Mutations in a nanobody designed against acylphosphatase

An arginine stands in the first turn of a helix in acylphosphatase, with aromatic residues on either side and loops close by. This patch of the target is the site addressed by a 117-residue nanobody.

Target sequence: MCRAHVTVRGRVQGVAFRYFTKEKANSLGVKGWVRNLPDGRVECELEGRVDAVKSLIDFLREGPRLAKVTGLDVEWLEYSGRYNDFRIVF

Starting nanobody: EVQLVESGGGLVQPGGSLRLSCAASGGTFSTSVMGWFRQAPGKEREFVAAIHVADGTTAYADSVKGRFTISADNSKNTAYLQMNSLKPEDTAVYYCAKFDEYDNIDWGQGTLVTVSS

Backbone model:
Amino acid sequence: MCRAHVTVRGRVQGVAFRYFTKEKANSLGVKGWVRNLPDGRVECELEGRVDAVKSLIDFLREGPRLAKVTGLDVEWLEYSGRYNDFRIVF
Amino acid sequence: EVQLVESGGGLVQPGGSLRLSCAASGGTFSTSVMGWFRQAPGKEREFVAAIHVADGTTAYADSVKGRFTISADNSKNTAYLQMNSLKPEDTAVYYCAKFDEYDNIDWGQGTLVTVSS
Repeated sequence: MCRAHVTVRGRVQGVAFRYFTKEKANSLGVKGWVRNLPDGRVECELEGRVDAVKSLIDFLREGPRLAKVTGLDVEWLEYSGRYNDFRIVF
Repeated sequence: EVQLVESGGGLVQPGGSLRLSCAASGGTFSTSVMGWFRQAPGKEREFVAAIHVADGTTAYADSVKGRFTISADNSKNTAYLQMNSLKPEDTAVYYCAKFDEYDNIDWGQGTLVTVSS
């Protein structure tokens, strides 16, 4: 079990990015949240099994569907146990 | 209010073709992402194809790549899904979706596609 804080740069807003992130997280059993930042980036926290969280990060790095990801920063954190679902936050 | 009306579904033999249409009203079409999703009986709704209307970029599910083509006609506020080489596994209710620039989603009522001999 692990937790990651991820920031995504590129053409990542207005391309259904948060929707596809939530769908992939649910399919992998990853909990946490995703949101758009005012500066055009996407920010998320991902919590779950290490293999599942890494898989979701790989999906985000490739760029979900219509997105064009130009950069991605990961900060690994201690597992919190605070999340029981994956949500789009605003 | 955004309204999406799908049409073009029906019964077709394996190997056949269908073209689905999704006419949009309300909201802004030119800045949207238009998508097609499908739901087979007893399964969860799955992504099929999407197009960013403004620049024409597209994305497809692996299961339909090379067989399905999504397009949009901004002058008609309509998205299309051309489905070729249809298989029984493509049988589902097909839903049109519209994502605005804030990723809010509107769904159509669905149109049934049945691929059977």

Every structure and binding outcome described here comes from computation rather than experiment. Residues are numbered sequentially along each chain, not by an antibody convention. Each mutant is made from the best design so far, the incumbent, and compared with it.

At the start, the nanobody's third binding loop, CDR3, faces target Ala16, Arg18 and Tyr19. CDR2 meets target Arg11, Arg65 and Leu66, while CDR1 and the framework add mostly nonpolar contacts. All mutations are in the binder.

1. Phe99Tyr adds a hydroxyl to a CDR3 ring that rests on target Ala16 and Tyr19. Due to this mutation, the predicted interaction is severely undermined. The mutant has no reliable placement, so the cause is uncertain, but burying a hydroxyl without a partner may be costly.

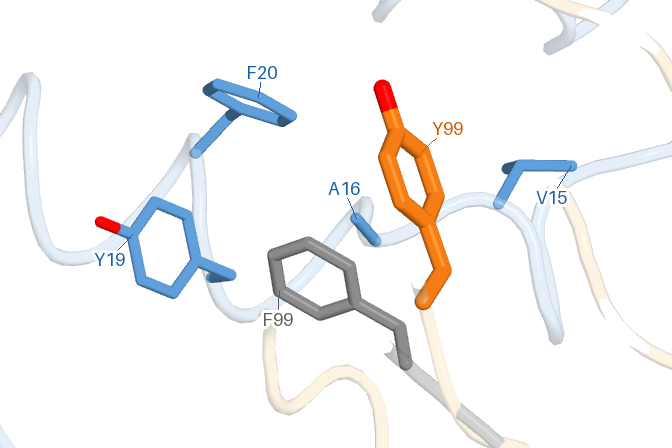
Phe99Tyr, with the old side chain in gray, the new one in orange, and target Val15, Ala16, Tyr19 and Phe20 in blue. The close-ups each come from a single predicted structure, whose polar contacts are dashed; only those that persist from model to model count as bonds in the text.

2. Ala59Pro alters a CDR2 residue lying against target Arg65 and Leu66. The mutation seems to diminish predicted affinity. No dependable geometry emerges, though proline, which lacks an amide hydrogen and restricts the backbone, could distort this strand.

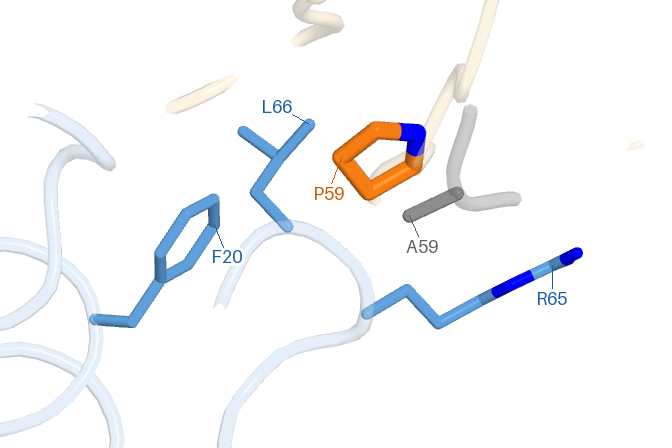
Ala59Pro beside target Phe20, Arg65 and Leu66.

3. Val33Leu lengthens a CDR1 side chain in contact with target Val15 and Leu66. The variant is expected to bind less strongly. Its contacts cannot be assigned with confidence; moving the branch point outward may spoil the fit.

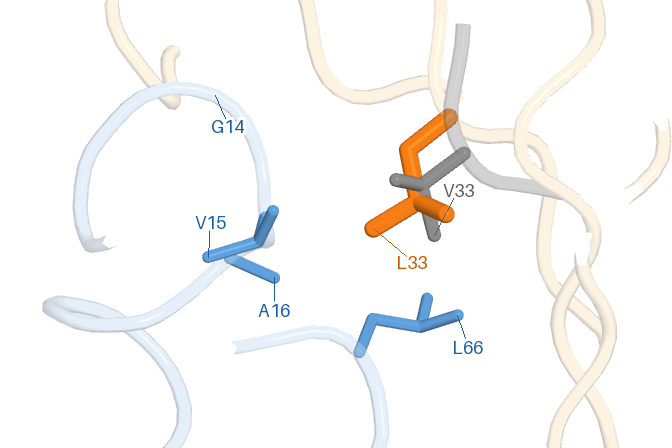
Val33Leu with target Gly14, Val15, Ala16 and Leu66.

4. Thr58Phe puts a ring on a CDR2 position that only grazes target Leu66. With Thr58Phe, the modelled complex seems more loosely bound. The binder's position is too uncertain for contacts to explain why.

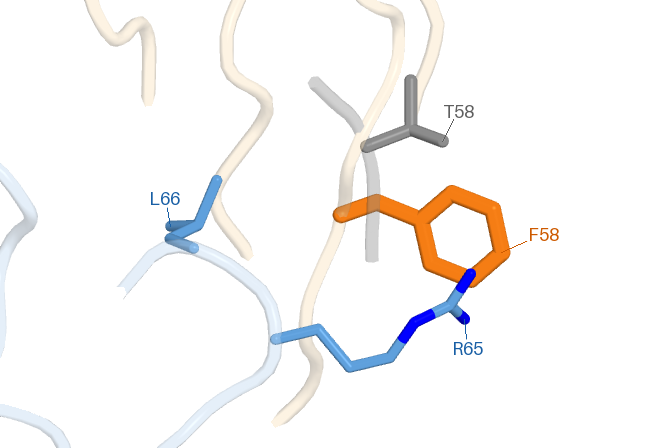
Thr58Phe near target Arg65 and Leu66.

5. Asp103Tyr replaces a CDR3 carboxylate that forms a salt bridge with target Arg18 and a hydrogen bond to the backbone of Ala16, fitting against both. The model says this greatly weakens the interface. It offers no trustworthy arrangement, but a bulky neutral ring presumably cannot stand in for the compact charge. The starting design remains the incumbent.

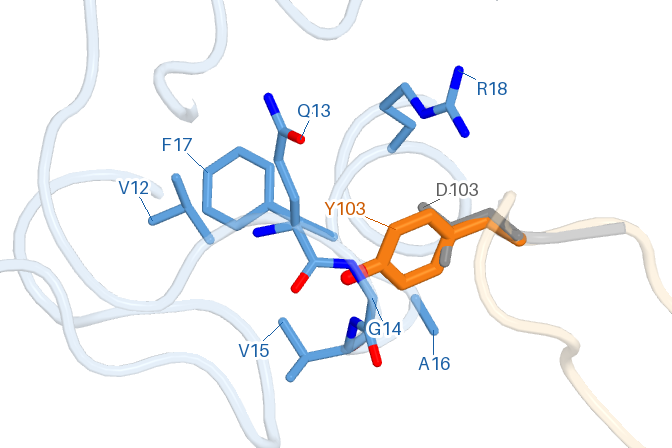
Asp103Tyr, laid onto the earlier design's pose, with target residues Val12 through Arg18.

6. His52Val removes a CDR2 imidazole that leans on target Arg11 and hydrogen-bonds to it. For this variant, predicted binding improves greatly, and it becomes the incumbent. Val52 sits against target Leu66, binder Thr57 meets target Arg11, and binder Phe99 reaches target Phe20. Meanwhile binder Val33 eases away from target Val15 and Leu66, and binder Phe47 from target Phe20. A small nonpolar side chain probably suits the leucine and lets the whole interface resettle.

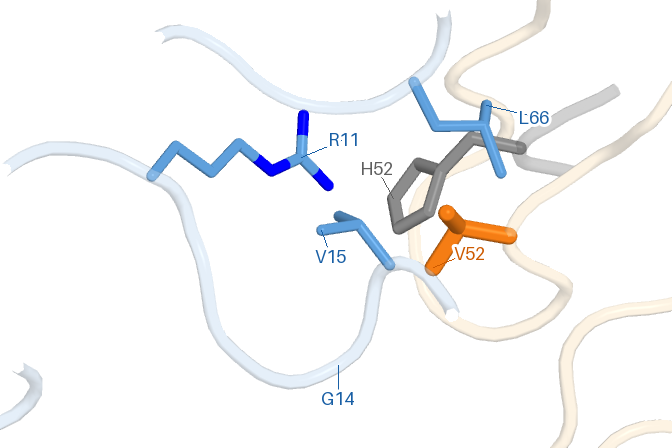
His52Val among target Arg11, Gly14, Val15 and Leu66.

7. Asp103Met changes an aspartate that now hydrogen-bonds to the backbone of target Phe17 and Arg18, while still touching Ala16 and pairing with the charge of Arg18. Due to the mutation, the computed interaction is badly undermined. No clear binding mode results. Methionine is flexible but uncharged, and is probably a poor partner for the amides at the start of the helix.

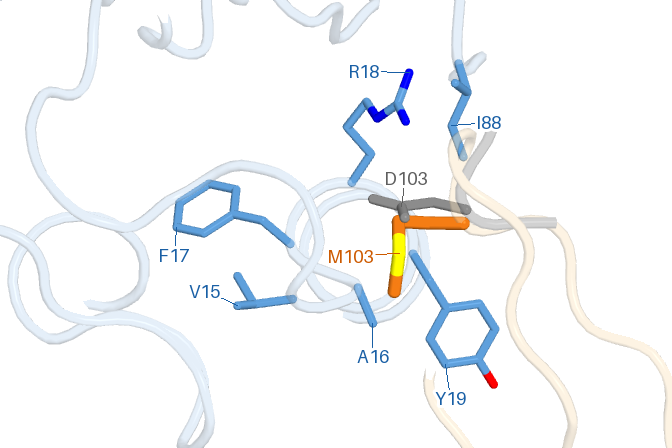
Asp103Met, superimposed on the earlier design's pose, with target Val15 through Tyr19 and Ile88.

8. Val52Asn places a polar amide where valine contacts target Leu66. It seems to diminish predicted affinity sharply. Asn52 merely brushes target Gly14 and Leu66. Although some starting contacts return, binder Thr57 loses its packing with target Arg11, as does binder Phe99 with target Phe20. Small size alone appears insufficient without nonpolar character.

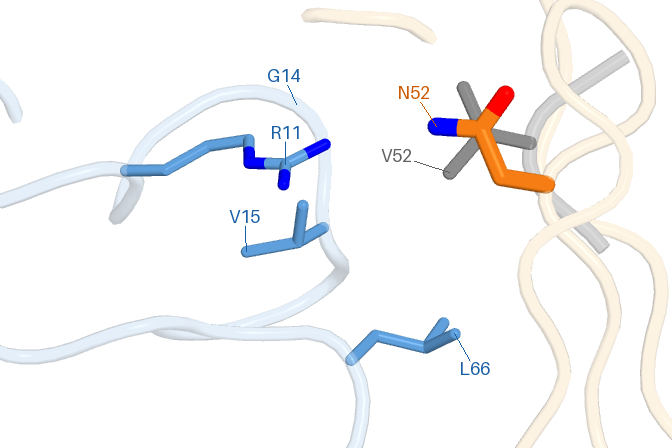
Val52Asn with target Arg11, Gly14, Val15 and Leu66.

9. Asp103Val substitutes a short hydrocarbon for the carboxylate held by target Arg18 and the neighbouring backbone. The variant is predicted to bind less strongly. Val103 lies against target Ile88 and Phe90 instead, and packing shifts elsewhere, with binder Phe37 and Phe99 leaving target Phe20. The new nonpolar contacts may repay only part of the lost polar bonding.

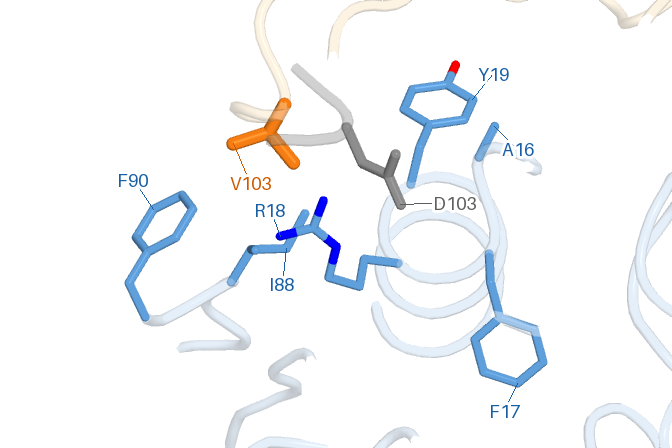
Asp103Val with target Ala16 through Tyr19, Ile88 and Phe90.

10. Val52Phe enlarges the nonpolar side chain next to target Leu66. With Val52Phe, the modelled complex seems much more loosely bound. The ring only skims target Arg11, Gly14 and Leu66. Binder Val33 and Phe37 gain packing, but binder Phe99 loses target Phe20, and binder Asp103 its bond to target Phe17. The ring probably keeps the nanobody from seating as it does with valine.

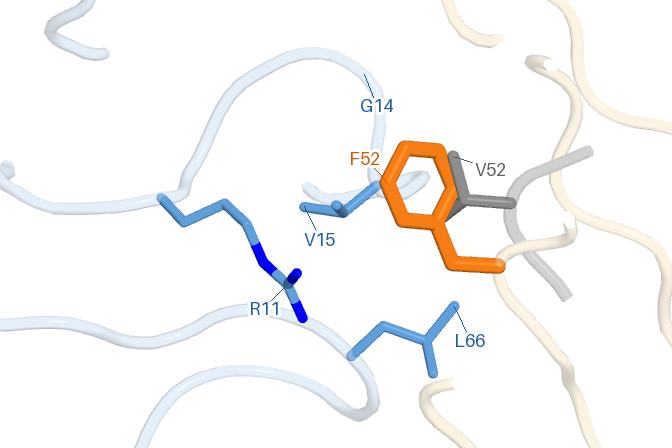
Val52Phe beside target Arg11, Gly14, Val15 and Leu66.

11. Val33Ile adds a carbon to a residue now in only faint contact with target Gly14, Val15, Ala16 and Leu66. The model says this leaves the interface about as strong, so valine stays. Ile33 fits against target Val15, Ala16 and Leu66, and binder Phe47 regains target Phe20, yet these contacts bring no clear advantage. Isoleucine may be tolerated because, unlike leucine, it branches where valine does.

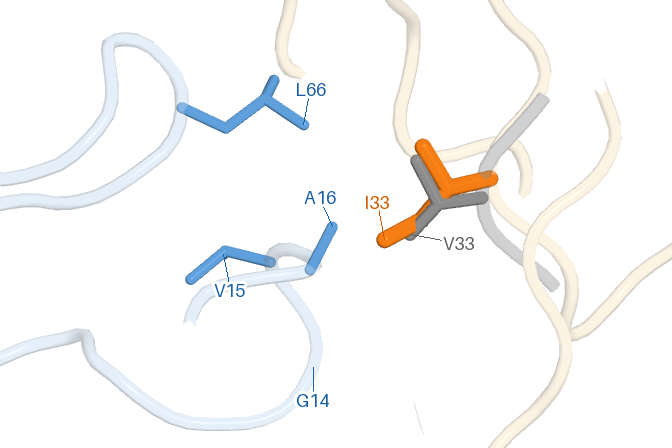
Val33Ile with target Gly14, Val15, Ala16 and Leu66.

12. Asp103Tyr, now in the Val52 background, replaces the group bonded to the charge of target Arg18 and the backbone of Phe17 and Arg18. For this variant, predicted binding deteriorates steeply. Again the binder cannot be placed reliably, and the preference for aspartate seems to hold whether histidine or valine occupies position 52.

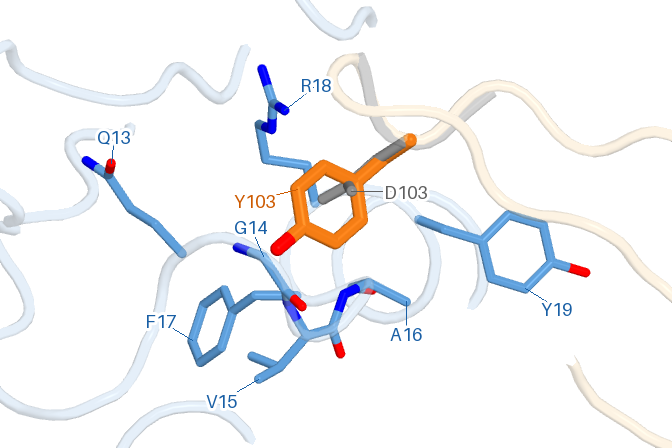
Asp103Tyr, overlaid on the earlier design's pose, with target Gln13 through Tyr19.

13. Val33Tyr introduces a phenol ring where valine lightly meets target Gly14 through Ala16 and Leu66. Due to this mutation, the modelled interaction is heavily undermined. No convincing complex emerges; the space beside the target loop is plausibly too narrow for a ring.

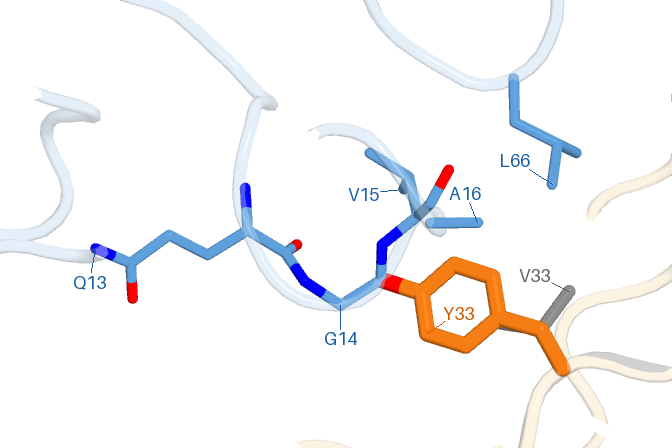
Val33Tyr, laid onto the earlier design's pose, with target Gln13 through Ala16 and Leu66.

14. Asn104Leu changes a CDR3 residue that has no lasting contact with the target. It seems to enhance predicted affinity, and joins Val52 in the incumbent. Leu104 reaches target Phe90, and binder Phe47 again meets target Phe20. Leucine likely covers an aromatic surface that the polar asparagine leaves unused.

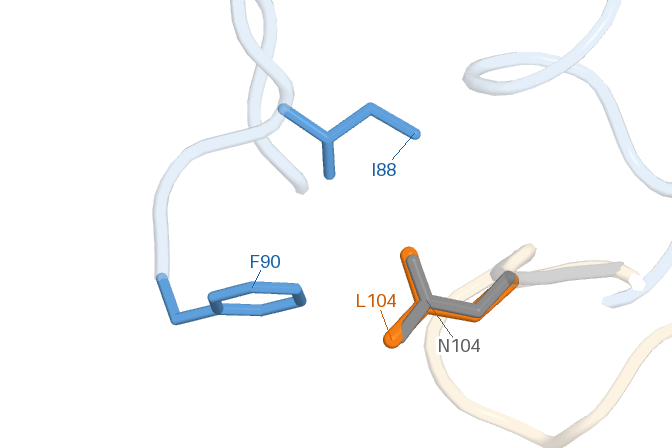
Asn104Leu near target Ile88 and Phe90.

15. Phe99Val removes the ring spanning target Ala16, Tyr19 and Phe20. The variant is expected to bind less strongly. Val99 keeps only Ala16, while binder Asp103 comes against target Tyr19. Farther away, target Arg65 loses a hydrogen bond involving the binder's Tyr60, a salt bridge to binder Asp62, and its proximity to the like-charged binder Lys65. Valine is probably too short to reach the helix's aromatic rings.

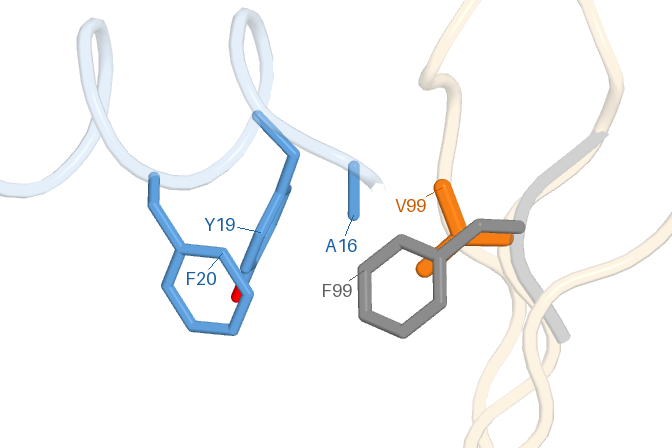
Phe99Val with target Ala16, Tyr19 and Phe20.

16. Tyr102Asp exchanges a CDR3 ring resting on target Phe90 for a carboxylate. With Tyr102Asp, the computed complex seems far more loosely bound. Yet Asp102 forms a salt bridge with target Arg18 and hydrogen bonds to target Asn36 and the backbone of Val15 and Ala16. The ring's contact is gone, as are the framework links to target Arg65. Those losses, and the cost of stripping water from another charge, may outweigh the new bonds.

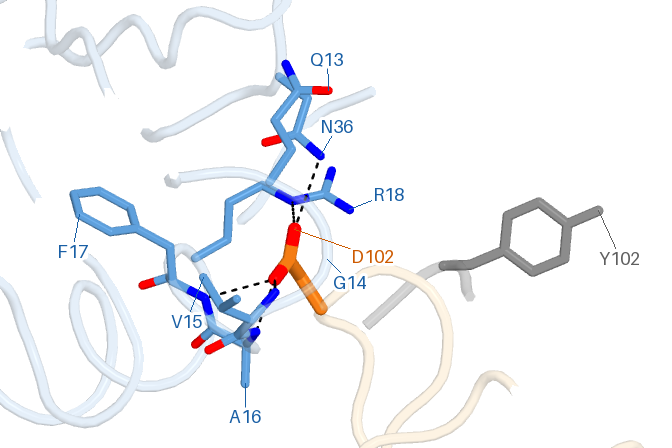
Tyr102Asp, with the old binder laid onto the new pose, beside target Gln13 through Arg18 and Asn36.

17. Asp103Asn keeps the shape but removes the charge of the residue paired with target Arg18 and the helix backbone. The model says this greatly weakens the interface. Asn103 hydrogen-bonds to target Arg18 and to the backbone of Phe17, Arg18 and Tyr19, but the salt bridge disappears, along with the framework links to target Arg65. So close a substitution suggests that the charge itself matters.

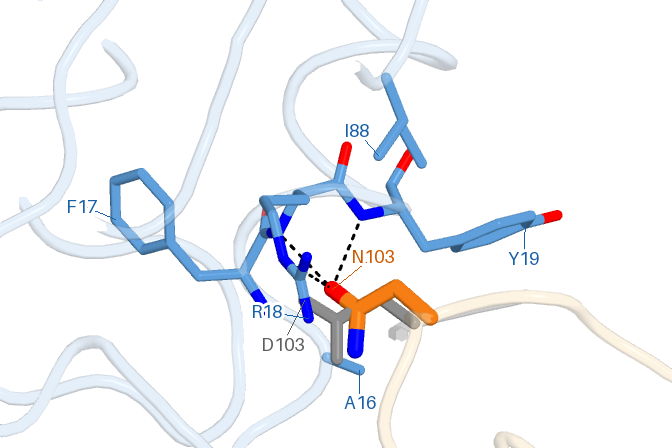
Asp103Asn with target Ala16 through Tyr19 and Ile88.

18. Phe99Trp enlarges the ring lying across target Ala16, Tyr19 and Phe20. For this variant, predicted binding improves, and it becomes the incumbent. Trp99 touches the same residues, so no new partner explains the gain; the broader indole may cover them more fully.

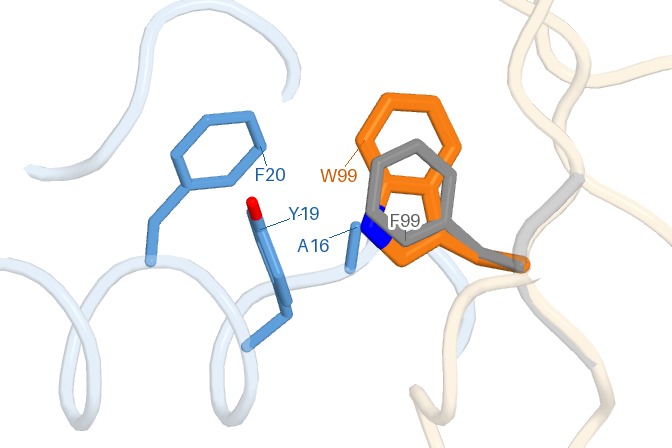
Phe99Trp beside target Ala16, Tyr19 and Phe20.

19. Trp99Leu trades that indole, on target Ala16, Tyr19 and Phe20, for a smaller aliphatic group. Due to the mutation, the predicted interaction is strongly undermined. Leu99 retains Ala16 and Tyr19 but misses Phe20, and binder Asp103 again comes against target Tyr19. Nonpolar character apparently needs the reach of a broad ring here.

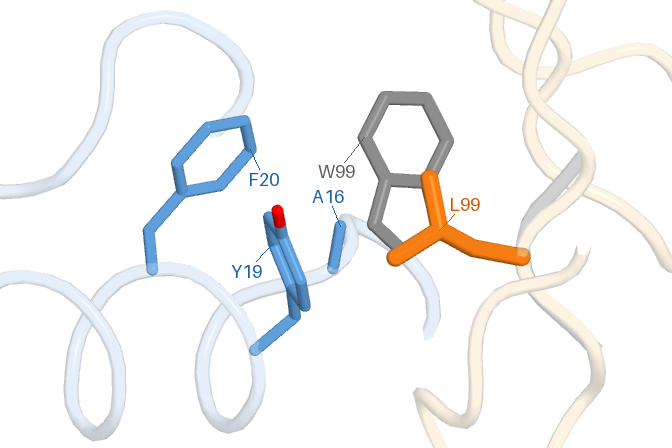
Trp99Leu with target Ala16, Tyr19 and Phe20.

The best design of the series carries His52Val, Phe99Trp and Asn104Leu, and is predicted to bind far better than the start.

Final nanobody: EVQLVESGGGLVQPGGSLRLSCAASGGTFSTSVMGWFRQAPGKEREFVAAIVVADGTTAYADSVKGRFTISADNSKNTAYLQMNSLKPEDTAVYYCAKWDEYDLIDWGQGTLVTVSS

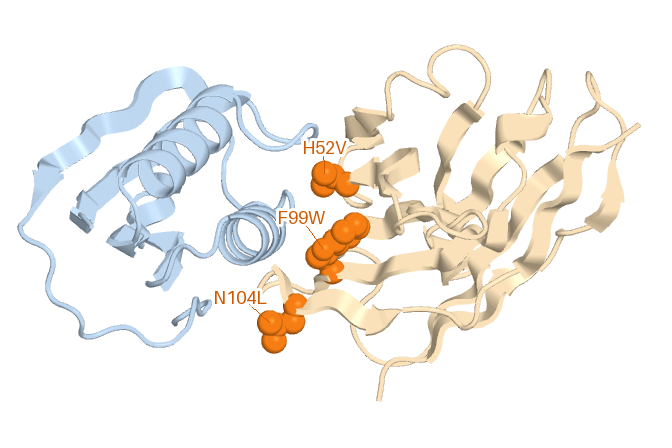
The final complex, with the target in pale blue, the binder in pale orange, and the changed side chains Val52, Trp99 and Leu104 as orange spheres.

Against this target, the predictions favor an aspartate at binder position 103, pairing with target Arg18 and accepting hydrogen bonds from the start of the helix. They favor a broad aromatic at position 99, with tryptophan the best of those tried, across target Ala16, Tyr19 and Phe20, and a small nonpolar residue at 52 against target Leu66. Near target Phe90 they prefer tyrosine at 102 and leucine at 104, although the leucine's contact is not a steady feature of the final model. Around this core, binder Phe37 and Phe47 meet target Phe20, binder Asp55 and Thr57 hold target Arg11, and binder Tyr60 and Asp62 hold target Arg65; no mutant tests these residues directly.

The predictions disfavor neutral replacements at 103, tyrosine or smaller aliphatic residues at 99, and polar or bulky side chains at 52. They also count against leucine or tyrosine at 33, where valine and isoleucine serve about equally, and against phenylalanine at 58, proline at 59 and aspartate at 102. Extra contacts at one position are not enough to earn a better prediction, so each mutation is best judged by its effect on the whole interface.